# Reading a Minibinder Interface on YybR

The surface covered by this binder had two textures. On one side, helices presented a phenylalanine among polar and charged side chains. On the other, strands led into a loop rich in small hydrophobic residues. Both belonged to our target, the putative HTH-type transcriptional regulator YybR from Pandoraea.

Here was the target sequence: MPRNAALARTDDVASRYNVYMEGCPARLVFSRLADKWSLLIVKILRDDAQRFNQLRREIGGISPKALSQTLQKLERDGLVHREAFATVPVTVEYSLTELGRTLSELVDPLVAWAENHIEEVLRSQNRFDDH

And here was the starting minibinder, 82 residues long: SKKKKKLLKKMLKILSRPDFKSKKEFEKEYNKFLKLYFEFEDAVMYGDDDDDDDDDGYDLIDILSKAAEKMHKKQMKKFKNQ

Backbone model:
């Protein structure tokens, strides 16, 4: 039986969705995990709330438009919270929601895998490209 | 955008005032500035009418915050010396 075969619905939320089905909304999460900006933002925000330009300085190579668009997506998904503070100086900060924190726990093993295996990946690319 | 430029002009008018008659008047104007600042920040972050790569709105968020801090400190020191 193929992995994308339709499943009967149950009361268990996990069994209601099949990521192998076309159009499954749970695939949205894979899109966020595949987006390097989303991953890096979530990883930084796990440690502390940040202002927009703090995130810009922390993430090398990100444009301000890319950062703004990624933060909007994360806020819309309920993973990031934006809060205004009427302090001196006046600030707006981004932080992880409780849901965002649960997702952030998946980021560390992804980063570790990438860092531990990048040399093997690069060697494979070089062998491929030499053909 | 026209909205971002209007908000900026209003904020700069407050920031450029040399004096306030009283601490109460200053706090009223500072609270007006805060409302304008949050509207401006929201328009920069969630505005969908800017496709220009040269939009300085992102940098202005920090510049305006720092200018407001400097104004606040200066005015509070001035009222302390009265």
């Amino acid at each position: 039986m193929p992995r994308n075969a339709a499943l009967a619905r149950t009361d268990d939320v996990a069994s209601r969705y099949n990521v192998y089905m076309e159009g499954c909304p749970a695939r949205l999460v894979f899109s966020r995990l595949a987006d390097k900006w989303s991953l890096l933002i979530v990883k930084i925000l796990r440690d502390d709330a940040q202002r927009f330009n703090q995130l810009r300085r922390e993430i090398g190579g990100i444009s301000p438009k890319a950062l703004s668009q990624t933060l909007q997506k994360l806020e819309r998904d309920g993973l990031v919270h934006r809060e205004a503070f009427a302090t001196v100086p006046v600030t707006v900060e981004y932080s992880l929601t409780e849901l965002g924190r649960t997702l952030s726990e998946l980021v560390d093993p992804l980063v570790a895998w990438a860092e531990n295996h990048i040399e093997e990946v690069l060697r494979s690319q070089n062998r491929f490209d030499d053909h | 955008s026209k909205k971002k430029k209007k908000l900026l002009k209003k904020m700069l008018k407050i920031l450029s005032r040399p004096d306030f008659k009283s601490k109460k008047e200053f706090e009223k104007e500072y609270n007006k500035f805060l409302k304008l600042y949050f509207e401006f920040e929201d328009a920069v972050m969630y505005g969908d009418d800017d496709d220009d790569d040269d939009d300085d709105g992102y940098d202005l968020i920090d510049i305006l915050s720092k200018a407001a801090e400097k104004m606040h400190k200066k005015q509070m020191k001035k009222f302390k010396n009265q």

The binder lay against this surface with its second and third helices and the acidic loop between them. Each candidate was built on the best design so far, which we will call the baseline, and compared with it. Every structure and every effect on binding was computed, and none was measured.

## The target's helical face

We began with M45V + S65M, and adding these to the binder was predicted to make binding far weaker. Binder M45, in the second helix, had rested against target F52 and S68, while binder S65, in the third, had hydrogen-bonded to the backbone of target V90. The candidate could not be placed reliably. Valine may have lacked the reach, or methionine may have crowded the serine's site.

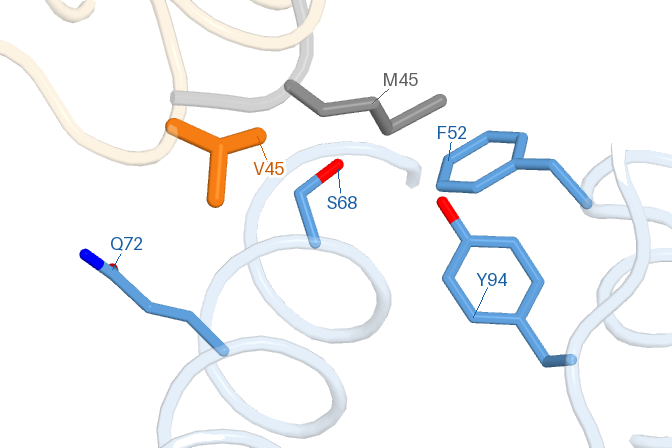
Binder M45V near target F52, S68, Q72 and Y94, with the old side chain in gray, the new one in orange and target residues in blue. Each close-up shows one of several predicted models, with close polar atoms joined by dashes; the discussion ignores those that don't recur across predictions.

With L34V + M45A, the modelled complex seemed more loosely bound. Binder V34 still touched target V90, as leucine had, and added A86. Binder A45 kept a backbone hydrogen bond to target S68, but lost the one to Q72 and the packing against F52 and S68. Losing methionine's long hydrophobic side chain was a plausible cost, though the two substitutions were not separated.

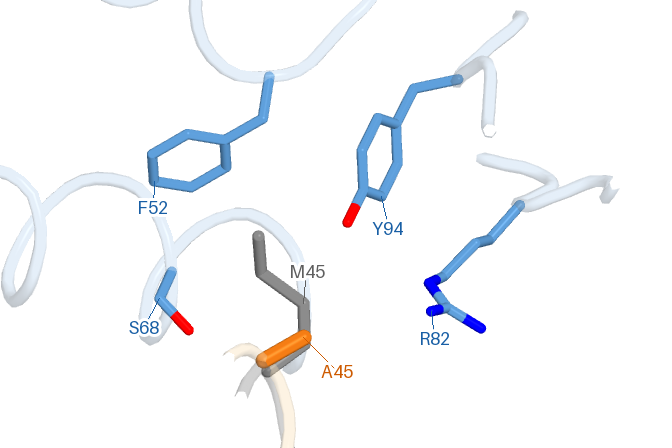
Binder M45A beside target F52, S68, R82 and Y94.

For Y30V + Y46A, predicted binding to the target was much lower. Binder Y30 had only grazed target T87 and V88, whereas binder Y46 had lain against target Q72 and R82 and hydrogen-bonded to E75. No dependable complex emerged. Alanine offered neither ring nor hydroxyl, which made position 46 the likelier suspect.

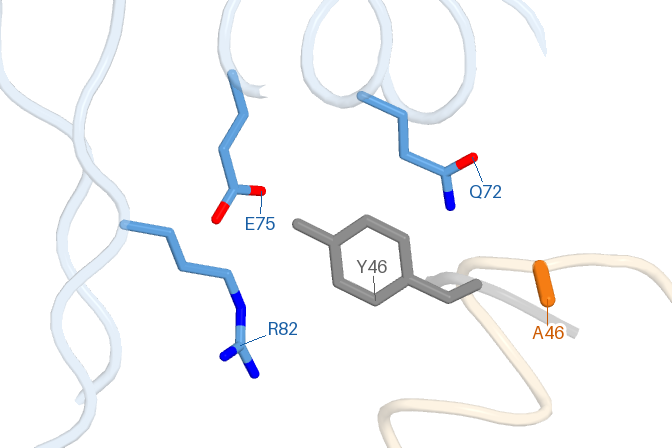
Binder Y46A with target Q72, E75 and R82.

## The tip of the target's loop

The N31K + H72Y variant looked, in the prediction, like neither a better nor a worse binder than the baseline. Binder position 31 had no lasting contact with the target before or after. At binder position 72, in the third helix, tyrosine leaned on target V88 just as histidine had. The starting design remained the baseline.

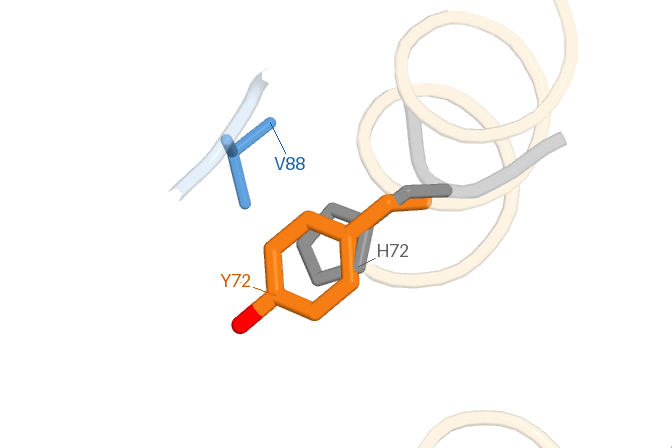
Binder H72Y next to target V88.

Adding K23E + H72Y to the binder was expected to make binding tighter. Binder Y72 again met target V88, position 23 stayed out of steady contact, and binder D55 picked up packing against target P64. Since H72Y had brought no net gain alongside N31K, its partner seemed to matter. Perhaps a more negative binder suited the site's arginines and lysine, but the contacts did not settle this. Both substitutions were carried into the new baseline.

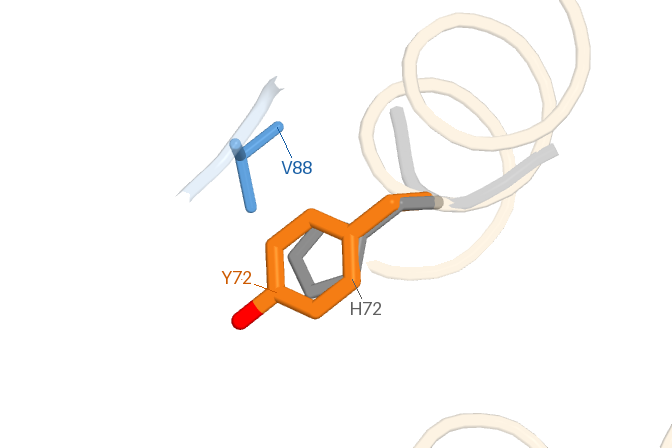
The binder's H72Y substitution, shown with target V88.

## The charged rim and the patch around target F52

With E41W + D62Q, the complex seemed far more loosely bound in the model. Binder E41 had formed a salt bridge with target R82 and touched V92. Binder D62 had hydrogen-bonded to target N53 and paired with R57. The candidate had no trustworthy placement, so we could only infer that removing both charges, or fitting in a bulky tryptophan, was costly.

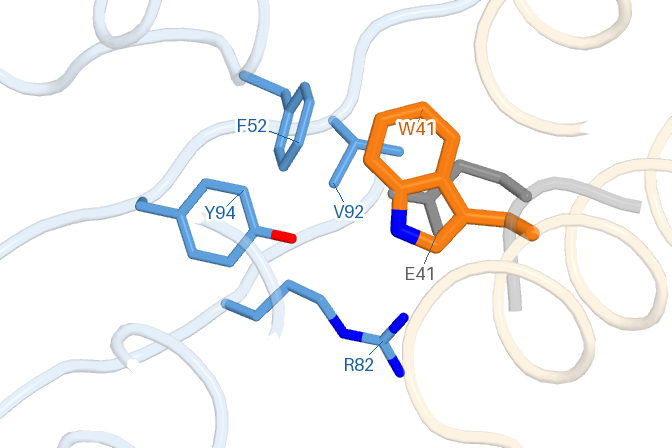
Binder E41W among target F52, R82, V92 and Y94.

For Y37F + D59Y, computed binding was far lower. Binder Y37 had packed against target V90, and binder D59 had made a salt bridge with target R56. The new contacts could not be read with confidence. Phenylalanine preserved the ring at 37, so the lost charge at 59 was the more obvious explanation, although the missing hydroxyl could also have mattered.

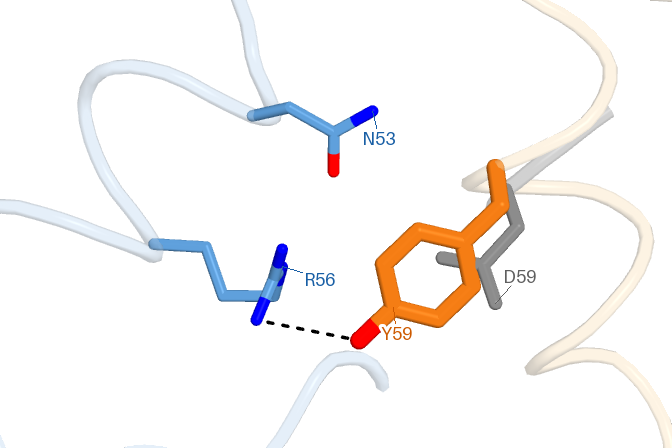
Binder D59Y alongside target N53 and R56.

The L34I + M45S variant was predicted to be a much worse binder than the baseline, and it found no convincing position on the target. Isoleucine reshaped a side chain that had touched target V90. Serine put a short polar group where methionine had covered target F52. As with valine and alanine, the result suggested that binder position 45 needed hydrophobic reach.

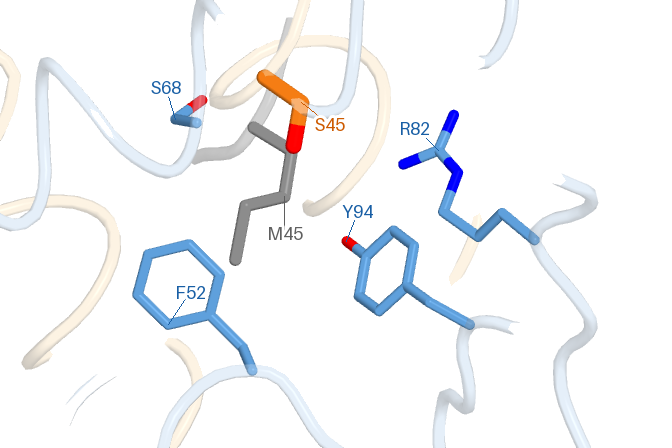
Binder M45S with target F52, S68, R82 and Y94.

Adding Y58H + E69M was predicted to weaken binding. At binder position 58, histidine kept the contact with target F52 and the backbone hydrogen bond to N53, but the smaller ring no longer reached P64 or S68. Binder M69 lay against target V88 and P89, as glutamate had. Elsewhere, binder D62 lost its packing against target N53, while binder M45 gained contacts with target S68, L71 and Y94, apparently too little to compensate.

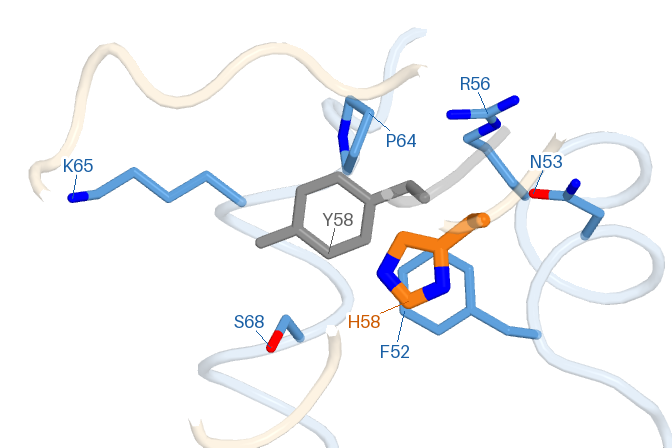
Binder Y58H amid target F52, N53, P64 and S68.

## The flank of the loop and the polar contacts

With L34Q + S65A, the predicted complex seemed more loosely held. Binder Q34 retained the contact with target V90 and added A86, but brought a polar amide to a hydrophobic patch. Binder A65, lacking a hydroxyl, lost the hydrogen bond to target V90 and only brushed the loop. Binder Y30 and F38 gained some packing, while D55 let go of target P64. Either substitution could have been responsible.

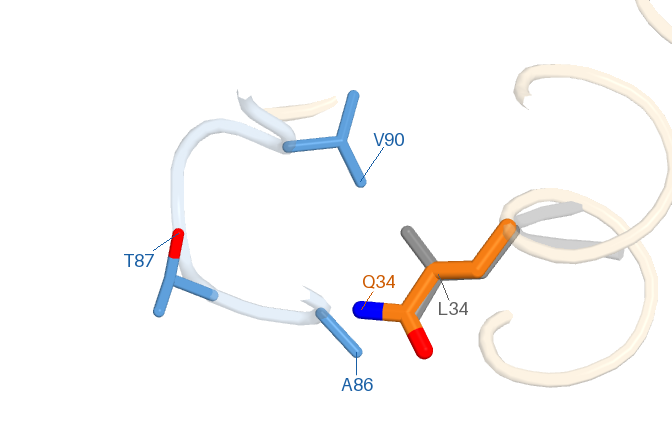
Binder L34Q near target A86, T87 and V90.

For D62Y + S65V, expected binding was much lower. Binder D62 had engaged target N53 and R57, and binder S65 had both touched target V90 and bonded to its backbone. Tyrosine removed the charge and valine the hydroxyl. With no reliable structure to inspect, one reasonable reading was that these close polar contacts left little room for larger, greasier groups.

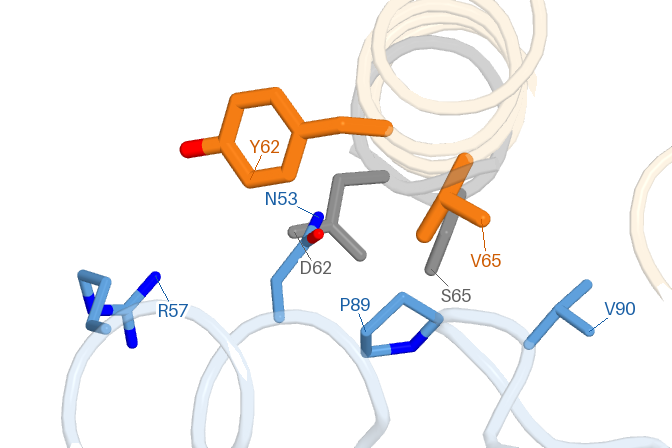
Binder D62Y + S65V with target N53, R57, P89 and V90.

The Y46M + S65T variant looked like a far worse binder than the baseline in the computation, and its placement was uncertain. Methionine could not reproduce binder Y46's hydrogen bond to target E75. Threonine kept a hydroxyl at binder position 65, but its extra methyl may have fitted poorly beside target V90. The blame could not be divided.

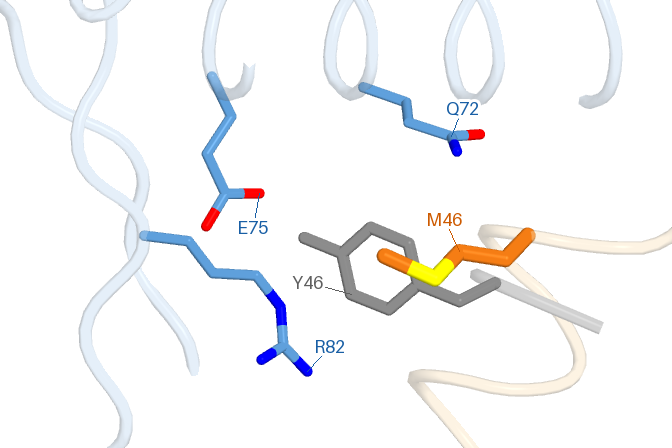
Binder Y46M beside target Q72, E75 and R82.

Adding D62E + E69V was expected to make binding far weaker, and no credible bound arrangement appeared. Glutamate preserved the charge that binder D62 had offered target R57, but its extra carbon may have upset the hydrogen bond to N53. Valine shortened the side chain that had reached target V88 and P89, and its branching may also have suited the binder's helix poorly.

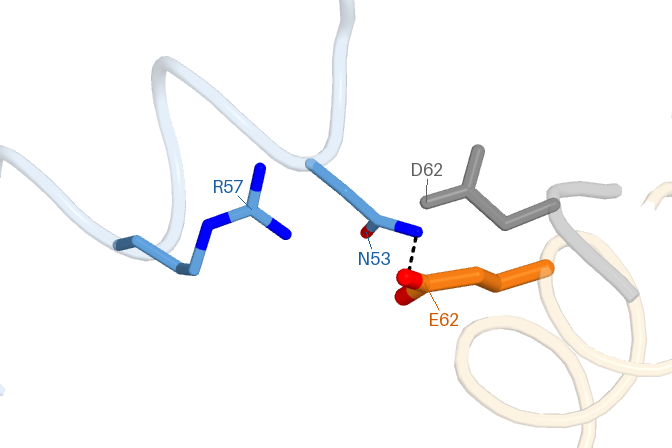
Binder D62E near target N53 and R57.

## The target's strands and the surrounding charges

With E41Y + D55E, the modelled complex seemed far more tightly bound. Binder Y41 gave up the salt bridge to target R82 and instead packed against R82, V92 and Y94, hydrogen-bonding to Y94 as well. Binder E55 kept the contact with target P64 and, being longer than aspartate, reached R56 for a salt bridge. Binder I61 also settled against target F52, while binder M45 and Y58 lost contacts with target S68. Both substitutions made new interactions, so neither could take sole credit, and both joined the baseline.

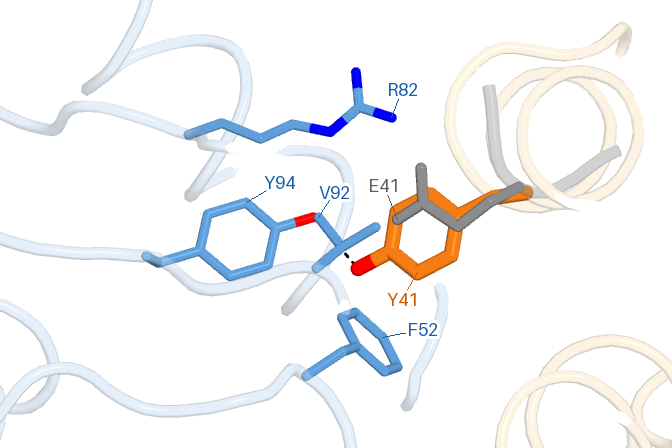
Binder E41Y among target F52, R82, V92 and Y94.

For D49Q + D62Q, predicted binding was lower. In the binder's acidic loop, D49 had formed a salt bridge with target K65, and the neutral glutamine made no lasting contact. Binder Q62 preserved the hydrogen bond and packing with target N53, and binder Y58 gained a hydrogen bond to target S68. The broken salt bridge was the clearest loss, although removing the charge at 62 may have contributed.

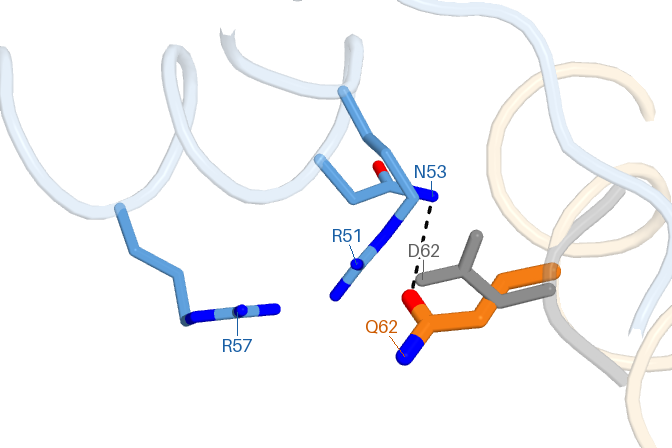
Binder D62Q alongside target R51, N53 and R57.

The M45D + Y58I variant came out of the prediction as a much worse binder than the baseline. Binder M45 and Y58 had both covered target F52, one from each helix, with Y58 also touching target P64. The candidate could not be positioned with confidence. A carboxylate beside that phenylalanine, together with the loss of a broad aromatic ring, probably spoiled the hydrophobic patch.

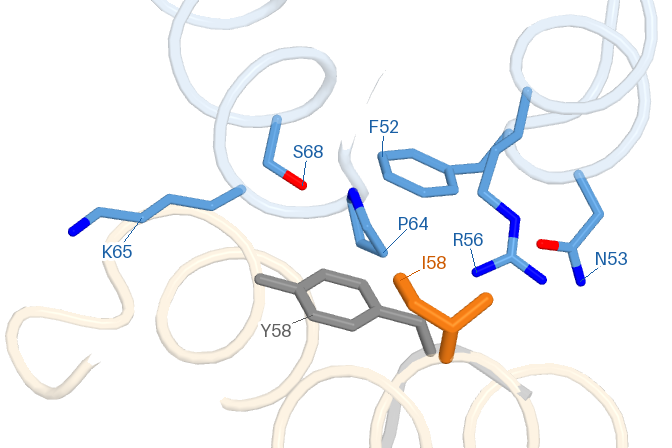
Binder Y58I amid target F52, N53, P64 and S68.

Adding Y37M + Y41M was predicted to make binding much weaker. Binder Y37 had rested on target V90, and binder Y41 had spanned target R82, V92 and Y94. No dependable complex emerged here either. Methionine supplied neither a flat ring nor a hydroxyl for target Y94, suggesting that hydrophobicity alone was insufficient at one or both positions.

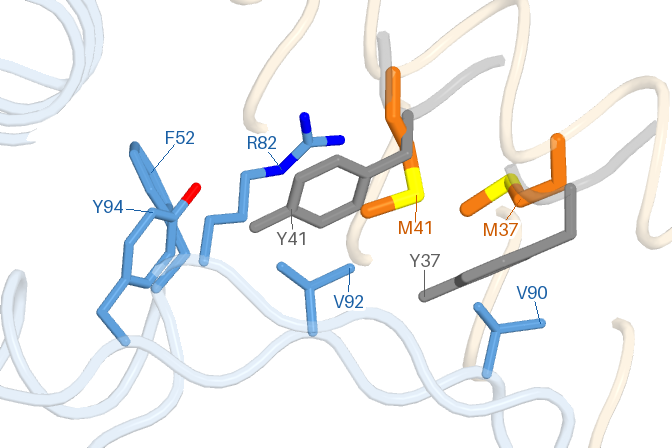
Binder Y37M + Y41M with target F52, R82, V90, V92 and Y94.

## The interface as a whole

The best design carried K23E + E41Y + D55E + H72Y. It was predicted to bind far better than the starting design, and its interface was modelled with confidence.

Its sequence was: SKKKKKLLKKMLKILSRPDFKSEKEFEKEYNKFLKLYFEFYDAVMYGDDDDDDDEDGYDLIDILSKAAEKMYKKQMKKFKNQ

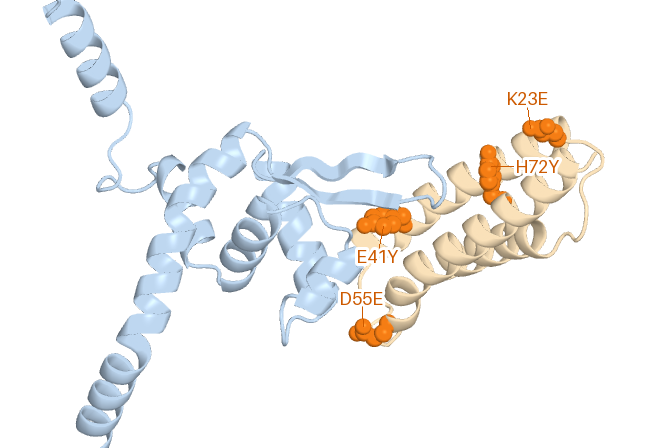
The whole final complex, with the target in pale blue, the binder in pale orange and the side chains that differ from the start as orange spheres.

So what did this target want from a binder? Substitutions always came in pairs, so each preference remained an inference. The predictions favored hydrophobic cover for target F52, supplied by a long methionine at binder position 45, tyrosine at 58 and isoleucine at 61. Along the target's strands and loop, they favored the nonpolar surfaces of binder L34, Y37 and F38, with E69 and Y72 resting on target V88. They also favored tyrosines at binder positions 41 and 46, able to pack while hydrogen-bonding to target Y94 and E75, respectively.

Around that core, the favored design met positive charges with acids: binder D42 faced target R82, binder D49 and D52 faced target K65, and binder E55 and D59 faced target R56. It kept short polar side chains, binder D62 and S65, for target N53 and the backbone of V90. The predictions argued against shortening binder M45, removing the tyrosines at 37, 41, 46 or 58, neutralizing the acids at 49 or 59, and enlarging the side chains at 62 or 65.